Scientist: How does a small protein grip a helical surface where tyrosines and other greasy side chains lie among charged ones? That is the problem at this site on an endolysin, a phage enzyme that breaks down bacterial cell walls.

The target sequence is: PENLVVYNDGADQRAAEYLADRLACPTINNARKFDYSNVKNVYAVGGNKEQYTSYLTTLIAGSTRYTTMQAVLDYIKNLK

The starting binder, 89 residues long, is: MSRPQRYFIEFLQELAEDMKGNASGEDAAAALNFAKEVGFSIREFVSLMFREGERRDVERILRDLIRYLRSKGDHADAAELARLLKEAS

In silico complex, binder last:
Amino acid sequence: PENLVVYNDGADQRAAEYLADRLACPTINNARKFDYSNVKNVYAVGGNKEQYTSYLTTLIAGSTRYTTMQAVLDYIKNLK
Amino acid sequence: MSRPQRYFIEFLQELAEDMKGNASGEDAAAALNFAKEVGFSIREFVSLMFREGERRDVERILRDLIRYLRSKGDHADAAELARLLKEAS
């Protein structure tokens, strides 16, 4: 797929779902085994880059679930 | 109700659980910004907060939100929230 949004179990699912809705792409829970090598853009929502695949292209995260949502909103604002 | 608005409602329900804890004015500001993004007014945001959270908790976090917004120079939103909080009292 062109885009895929990955999130960890817990607090960041809603932010990830909103980003995926705006990108018109699917989400995947990071706990699932998945081959990311054919994904052009891998977006992670929440946490830090060490938690995710080395194929990660973009991390969108704040220090809390709420500031992570703010980071998603800021990212979307700049997608002109 | 649109799909993005449904995502916001679910997000707000999670915030309502955290309002009993240490959710901050900055956290509430993110929620307000999300509400605006998906098309809710500040009045609708406040109404939804009182629908989802316990009164004392909502009043506390809205006061914290007002303080936060004033500290960032967002006086128009802070003033409207203050009016709405007074109406709800």
């Amino acid at each position: 797929p062109e885009n895929l949004v990955v999130y960890n179990d817990g607090a960041d699912q809603r932010a990830a779902e909103y980003l995926a809705d705006r990108l018109a792409c699917p989400t995947i829970n990071n706990a699932r085994k998945f081959d990311y090598s054919n994904v052009k853009n891998v977006y992670a929502v929440g946490g830090n880059k060490e938690q995710y695949t080395s194929y990660l292209t973009t991390l969108i995260a704040g220090s809390t679930r709420y500031t992570t949502m703010q980071a998603v909103l800021d990212y979307i604002k700049n997608l002109k | 109700m649109s799909r993005p608005q449904r995502y916001f409602i679910e997000f707000l329900q999670e915030l309502a659980e955290d309002m009993k804890g240490n959710a901050s004015g900055e956290d509430a500001a993110a929620a307000l910004n999300f509400a605006k993004e998906v098309g809710f007014s500040i009045r609708e945001f406040v109404s939804l907060m009182f629908r989802e959270g316990e009164r004392r908790d909502v009043e506390r976090i809205l006061r914290d939100l007002i303080r936060y917004l004033r500290s960032k120079g967002d006086h128009a939103d802070a003033a409207e929230l203050a009016r709405l909080l007074k109406e709800a009292s």

Colleague: The binder meets that surface with its first two helices. Every structure and outcome here is a computed estimate, not a measurement. Each design mutates the reference, meaning the best binder so far, and only an improvement replaces it.

Scientist: Which direction does binding move with Phe11→Leu + Asp27→Asn + Glu37→Leu?

Colleague: Sharply downward, in the prediction. Originally, Phe11 in helix 1 rests against target Tyr66 and Met69. In helix 2, Asp27 hydrogen-bonds to target Thr64, while Glu37 engages target Tyr18, Arg22 and Leu73. The mutant cannot be placed reliably, so its contacts offer no explanation, and no single mutation can be blamed.

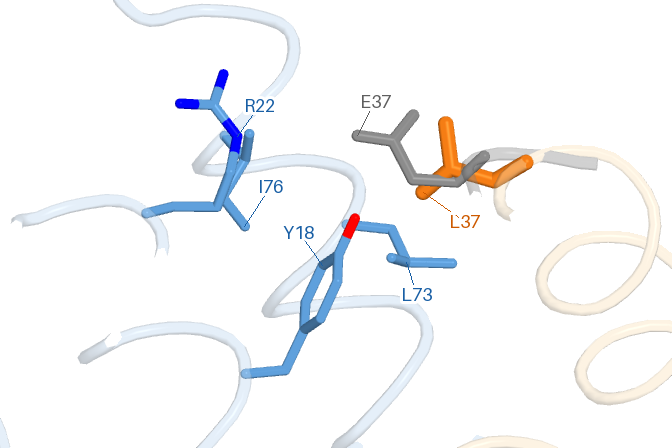
Glu37→Leu beside target Tyr18, Arg22, Leu73 and Ile76, with the old side chain gray, the new one orange and target residues blue. Only one of the repeated predictions is pictured each time, with dashes for its possible hydrogen bonds; the discussion ignores those that don't recur across predictions.

Scientist: Would Glu10→Phe + Phe11→Val + Leu15→Val disrupt binding?

Colleague: Yes, predicted binding is badly disrupted. In the reference's first helix, Glu10 forms a salt bridge with target Arg14, and Phe11 and Leu15 lie against target Tyr66. Removing a charge while shrinking both hydrophobic side chains may cost too much, but there is no trustworthy bound structure to check.

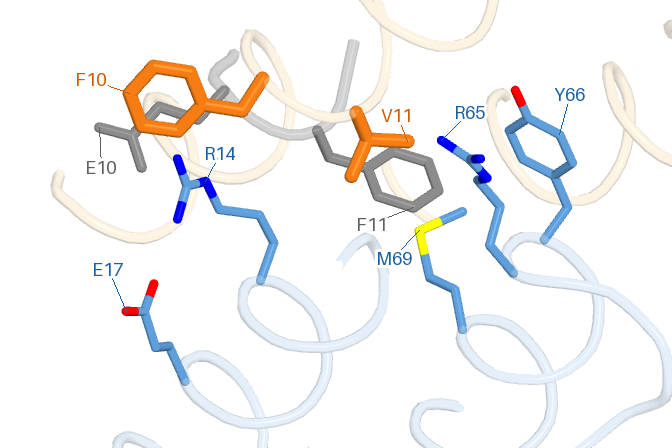
Phe11→Val and Glu10→Phe with target Arg14, Glu17, Arg65, Tyr66 and Met69.

Scientist: Does Asp27→Glu leave binding intact?

Colleague: No, it impairs modelled binding. Glutamate still touches target Tyr66 but loses the hydrogen bond to target Thr64, and binder Glu26 comes off target Thr67. Since the charge is unchanged, the extra methylene probably spoils the geometry.

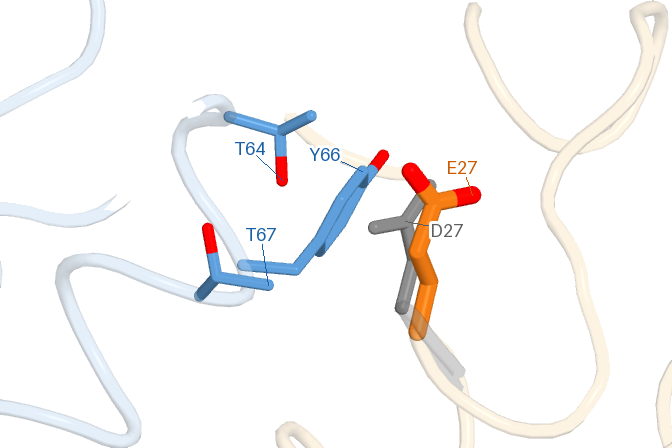
Asp27→Glu with target Thr64, Tyr66 and Thr67.

Scientist: Does the Ala88→Leu variant lose affinity?

Colleague: No, predicted affinity is preserved. This position is in helix 5, where neither side chain makes lasting contact with the target.

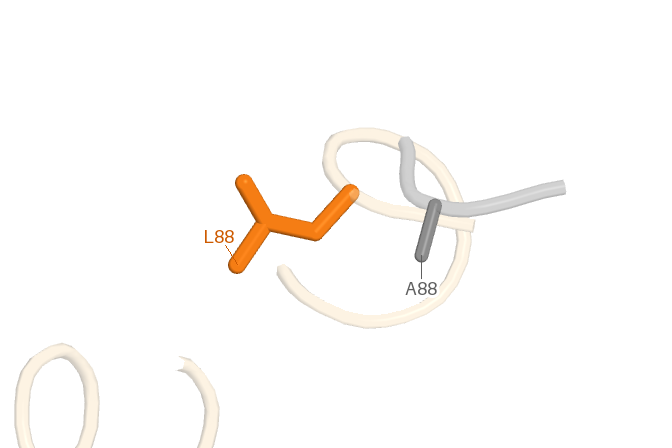
Ala88→Leu, with no target residue nearby.

Scientist: Imagine a binder differing from the reference only by Ala31→Val. How would its affinity compare?

Colleague: Its computed affinity is higher, and it becomes the reference. Alanine at this helix 2 position has no steady partner, whereas valine reaches target Tyr66. Its added methyl groups probably fill a gap beside the ring.

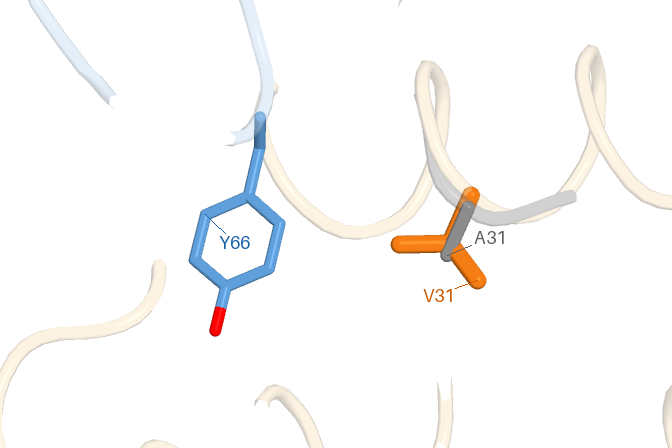
Ala31→Val with target Tyr66.

Scientist: Which way does binding move with Phe11→Leu alone?

Colleague: Strongly upward, by prediction, so Leu11 joins Val31 in the reference. Leucine keeps the contacts with target Tyr66 and Met69 and adds target Arg65. Nearby, binder Tyr7 trades target Asp21 for Arg14. A branched side chain seems to fit here better than a broad ring. The same mutation was in the first design, which shows how a combination can hide a useful change.

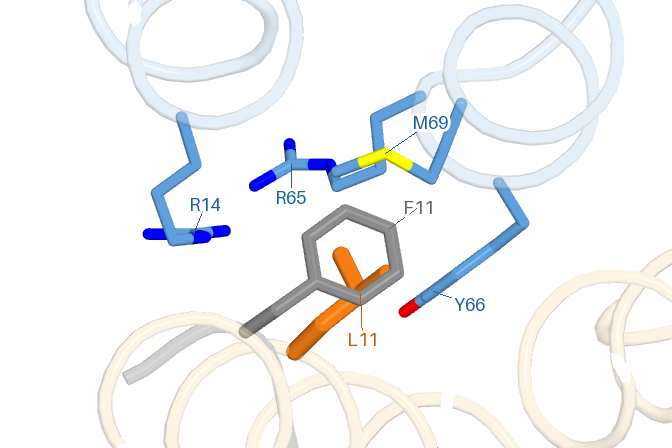
Phe11→Leu with target Arg14, Arg65, Tyr66 and Met69.

Scientist: Would Arg56→Lys disrupt binding?

Colleague: No, modelled binding looks undisturbed. The swap conserves a positive charge in helix 4, and neither residue engages the target.

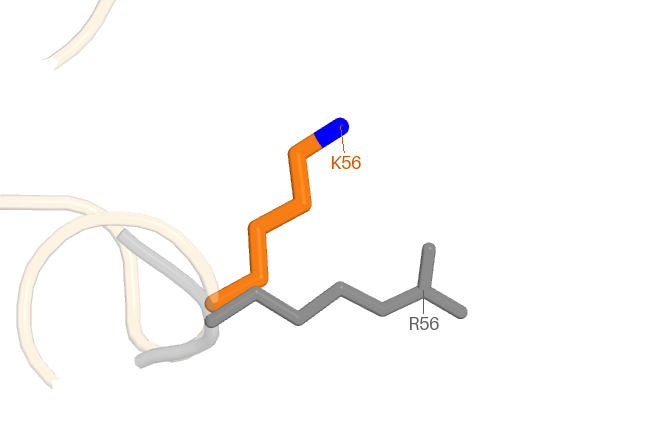
Arg56→Lys, with no target residue close enough to draw.

Scientist: Does Glu59→Arg leave binding intact?

Colleague: Yes, essentially untouched in the prediction. This reverses a charge, but again in helix 4, with no persistent target contact before or after.

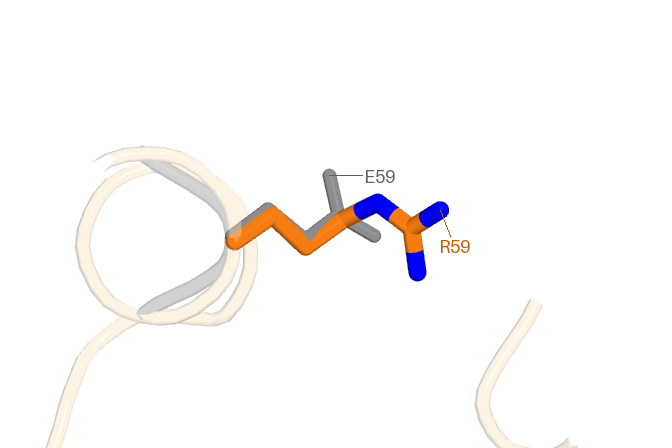
Glu59→Arg, with no target residue in view.

Scientist: Does the Glu10→Lys + Ala29→Val + Glu37→Met variant lose affinity?

Colleague: No, affinity is expected to hold. Lys10 still touches target Arg14, though the salt bridge is gone, and position 29 in helix 2 only grazes target Gln70 either way. Met37 gives up the hydrogen bond to target Tyr18 and the salt bridge to target Arg22, yet stays against Tyr18 and Leu73 and reaches target Lys77. Packing may make up for the lost polar bonds, though the mutations could also offset one another.

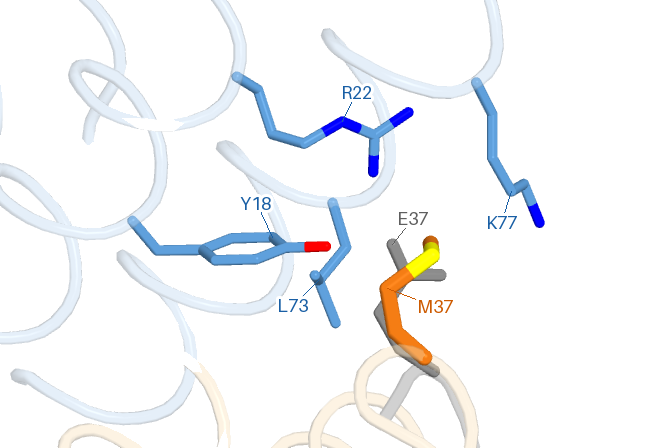
Glu37→Met with target Tyr18, Arg22, Leu73 and Lys77.

Scientist: Suppose the only difference is Ser47→Glu. How would affinity compare?

Colleague: It is predicted to be roughly unchanged. The new charge is in helix 3 and, like the serine, finds no stable partner on the target.

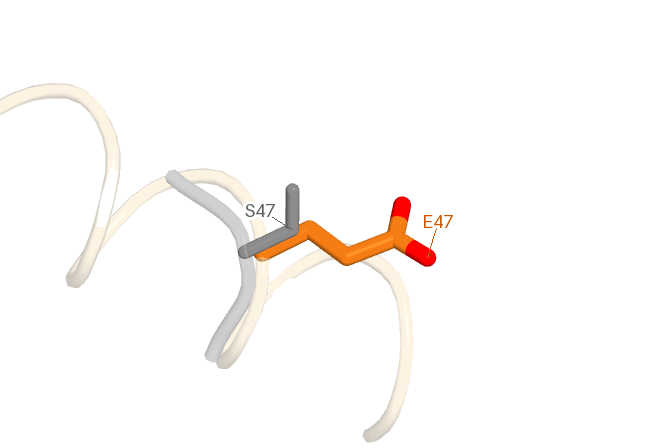
Ser47→Glu, with no target residue nearby.

Scientist: Which direction does binding take with Phe34→His?

Colleague: Downward, as modelled. Phe34 in helix 2 nestles against target Tyr18, Met69 and Leu73. Histidine keeps the latter two and hydrogen-bonds to Tyr18, but binder Glu37 loses its hold on that tyrosine. This largely hydrophobic patch apparently prefers a nonpolar ring, even over a new hydrogen bond.

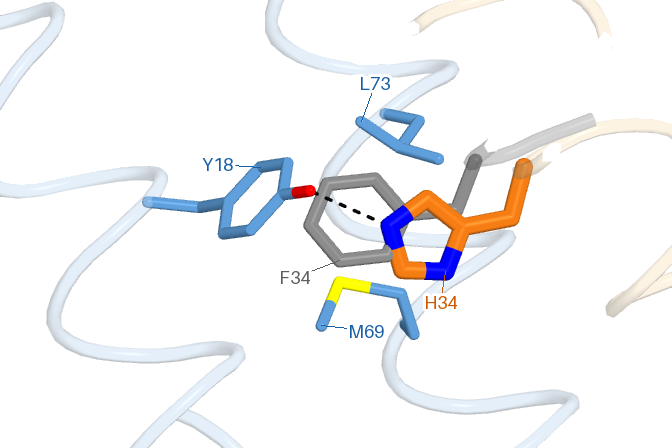
Phe34→His with target Tyr18, Met69 and Leu73.

Scientist: Would Leu11→Phe + Ser47→Glu + Arg56→Lys disrupt binding?

Colleague: Yes, severely, according to the prediction. Phenylalanine touches target Arg14 and Met69 but lacks leucine's contacts with target Arg65 and Tyr66, and binder Glu14 loses its bonds to that same pair. The other two mutations remain off the interface and were neutral individually, so the bulkier ring is the likely cause.

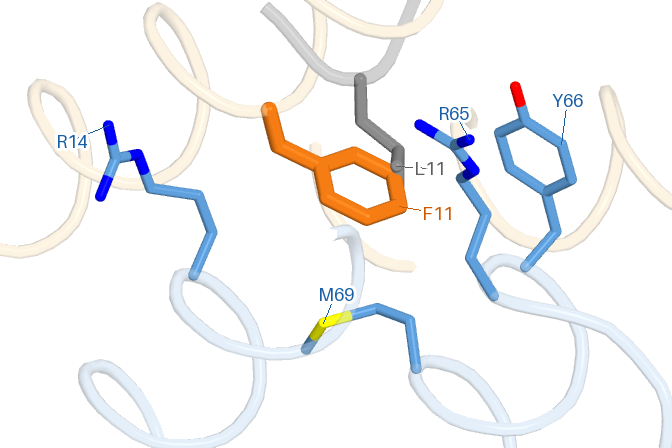
Leu11→Phe with target Arg14, Arg65, Tyr66 and Met69.

Scientist: Does binding stay intact with Glu54→Ser?

Colleague: Yes, computed binding is about the same. This binder loop residue has no settled contact with the target in either form.

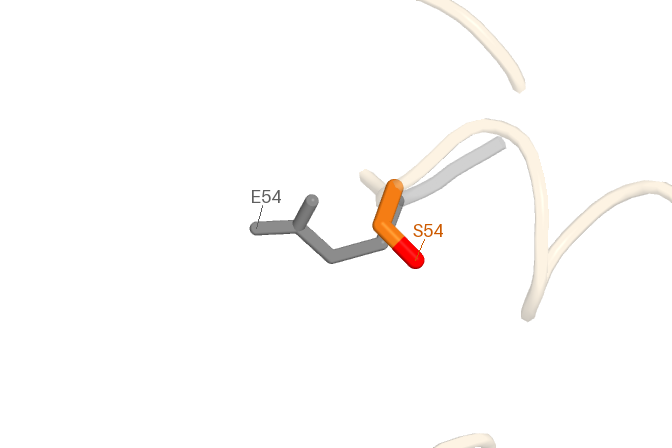
Glu54→Ser, with no target residue in range.

Scientist: Does the Pro4→Ile + Asn33→Gln + Glu37→Gln variant lose affinity?

Colleague: Yes, a large loss is predicted. Ile4 in helix 1 meets target Tyr18 as proline did. Gln33 in helix 2 keeps the hydrogen bond to target Gln70 and adds one to target Asp74. However, Gln37 only brushes target Tyr18 and Leu73, and binder Phe34 leaves Tyr18. Looser packing there may be responsible, though no mutation is isolated.

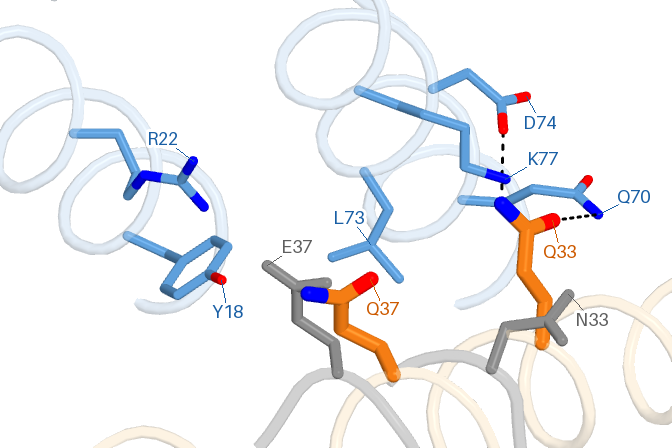
Asn33→Gln and Glu37→Gln with target Tyr18, Arg22, Gln70, Leu73, Asp74 and Lys77.

Scientist: Picture the reference with Tyr7→Asp + Ala35→Gly + Ala88→Leu. How would its affinity compare?

Colleague: Predicted affinity is higher, and all three mutations are carried forward. Asp7 stays against target Arg14 but sits near the like-charged target Glu17, which gains a salt bridge with binder Arg3. Binder Glu37 loses its bridge to target Arg22. Position 35, in helix 2, and position 88 stay out of steady contact. These mixed changes do not clearly explain the gain.

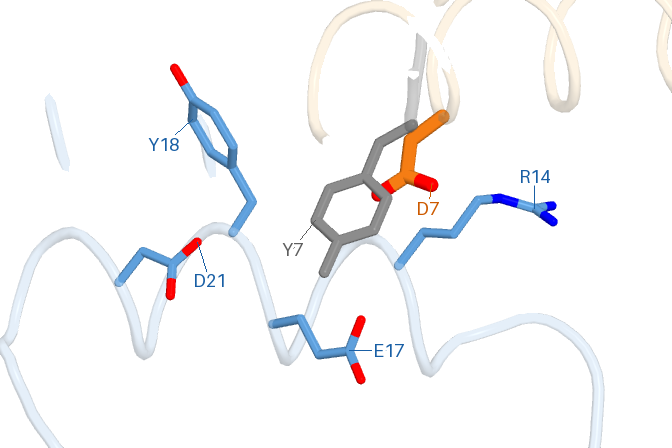
Tyr7→Asp with target Arg14, Glu17, Tyr18 and Asp21.

Scientist: Where does binding go with Glu26→Phe + Asn33→Ser + Glu37→Leu?

Colleague: Steeply downward, in the prediction. Along helix 2, Phe26 hardly reaches target Thr67, where glutamate rested, and Ser33 loses the hydrogen bond to target Gln70. Leu37 keeps target Leu73 but releases target Tyr18. Binder Asp7 picks up that tyrosine, apparently without making up for the combined losses.

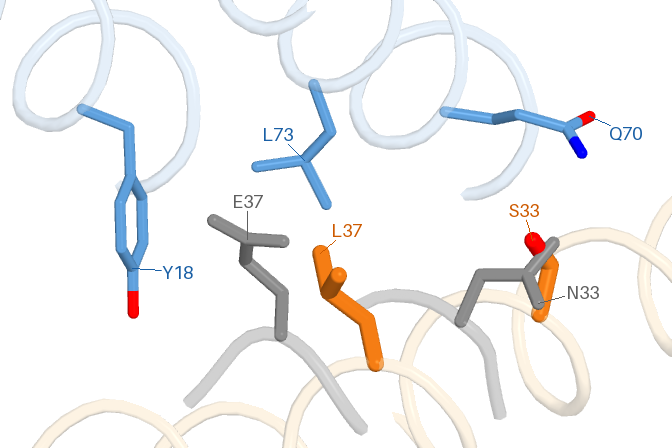
Glu37→Leu and Asn33→Ser with target Tyr18, Gln70 and Leu73.

Scientist: Would Pro4→Ala disrupt binding?

Colleague: No, predicted binding looks undisturbed. Alanine lies against target Tyr18 as proline does, suggesting the ring is dispensable. With no gain, Pro4 stays.

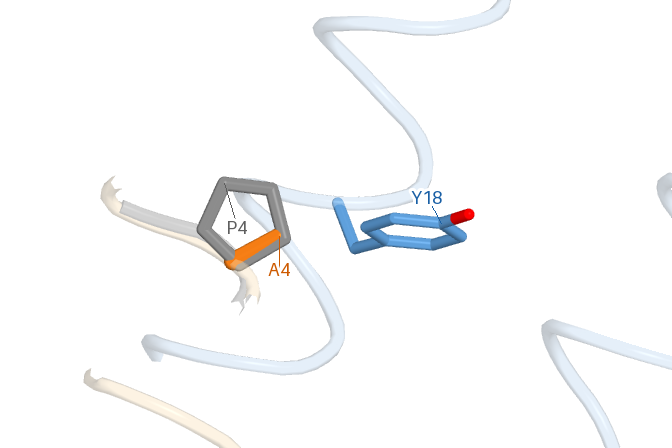
Pro4→Ala with target Tyr18.

Scientist: Which design is best overall?

Colleague: The one carrying Tyr7→Asp + Phe11→Leu + Ala31→Val + Ala35→Gly + Ala88→Leu. It is predicted to bind far better than the start, with a confidently modelled interface.

Its sequence is: MSRPQRDFIELLQELAEDMKGNASGEDAAAVLNFGKEVGFSIREFVSLMFREGERRDVERILRDLIRYLRSKGDHADAAELARLLKELS

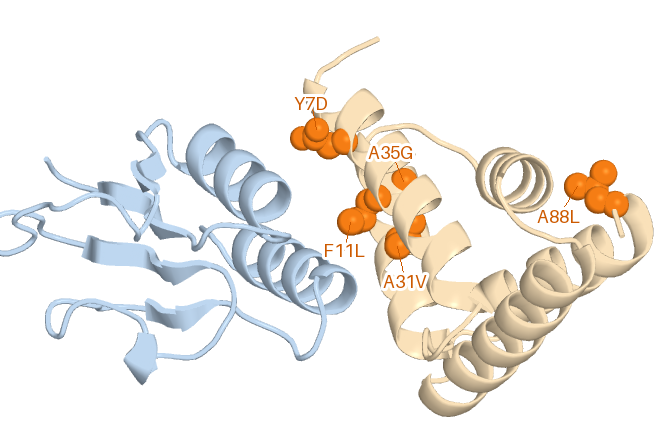
The final complex, with the target pale blue, the binder pale orange and side chains that differ from the start as orange spheres.

Scientist: So what does this target want from a binder?

Colleague: The predictions favor well-fitted aliphatic side chains around target Tyr66: leucine at binder position 11 and valine at 31, alongside Leu15. They also favor the nonpolar ring of binder Phe34 against target Tyr18, Met69 and Leu73, and a short aspartate at binder position 27 to bond with target Thr64.

Around that core, the best design keeps binder Glu10 and Glu14 paired with target arginines, binder Asp18 bonded to target Tyr66, and binder Asn33 bonded to target Gln70. Binder position 37 seems to need a side chain that stays against target Tyr18, as glutamate and methionine do, though that evidence comes from combined mutations.

In the binder, the predictions argue against phenylalanine at 11, glutamate at 27, histidine at 34 and, less certainly, leucine or glutamine at 37. Single changes away from the interface make little difference, and an added hydrogen bond appears to be a poor trade for lost packing.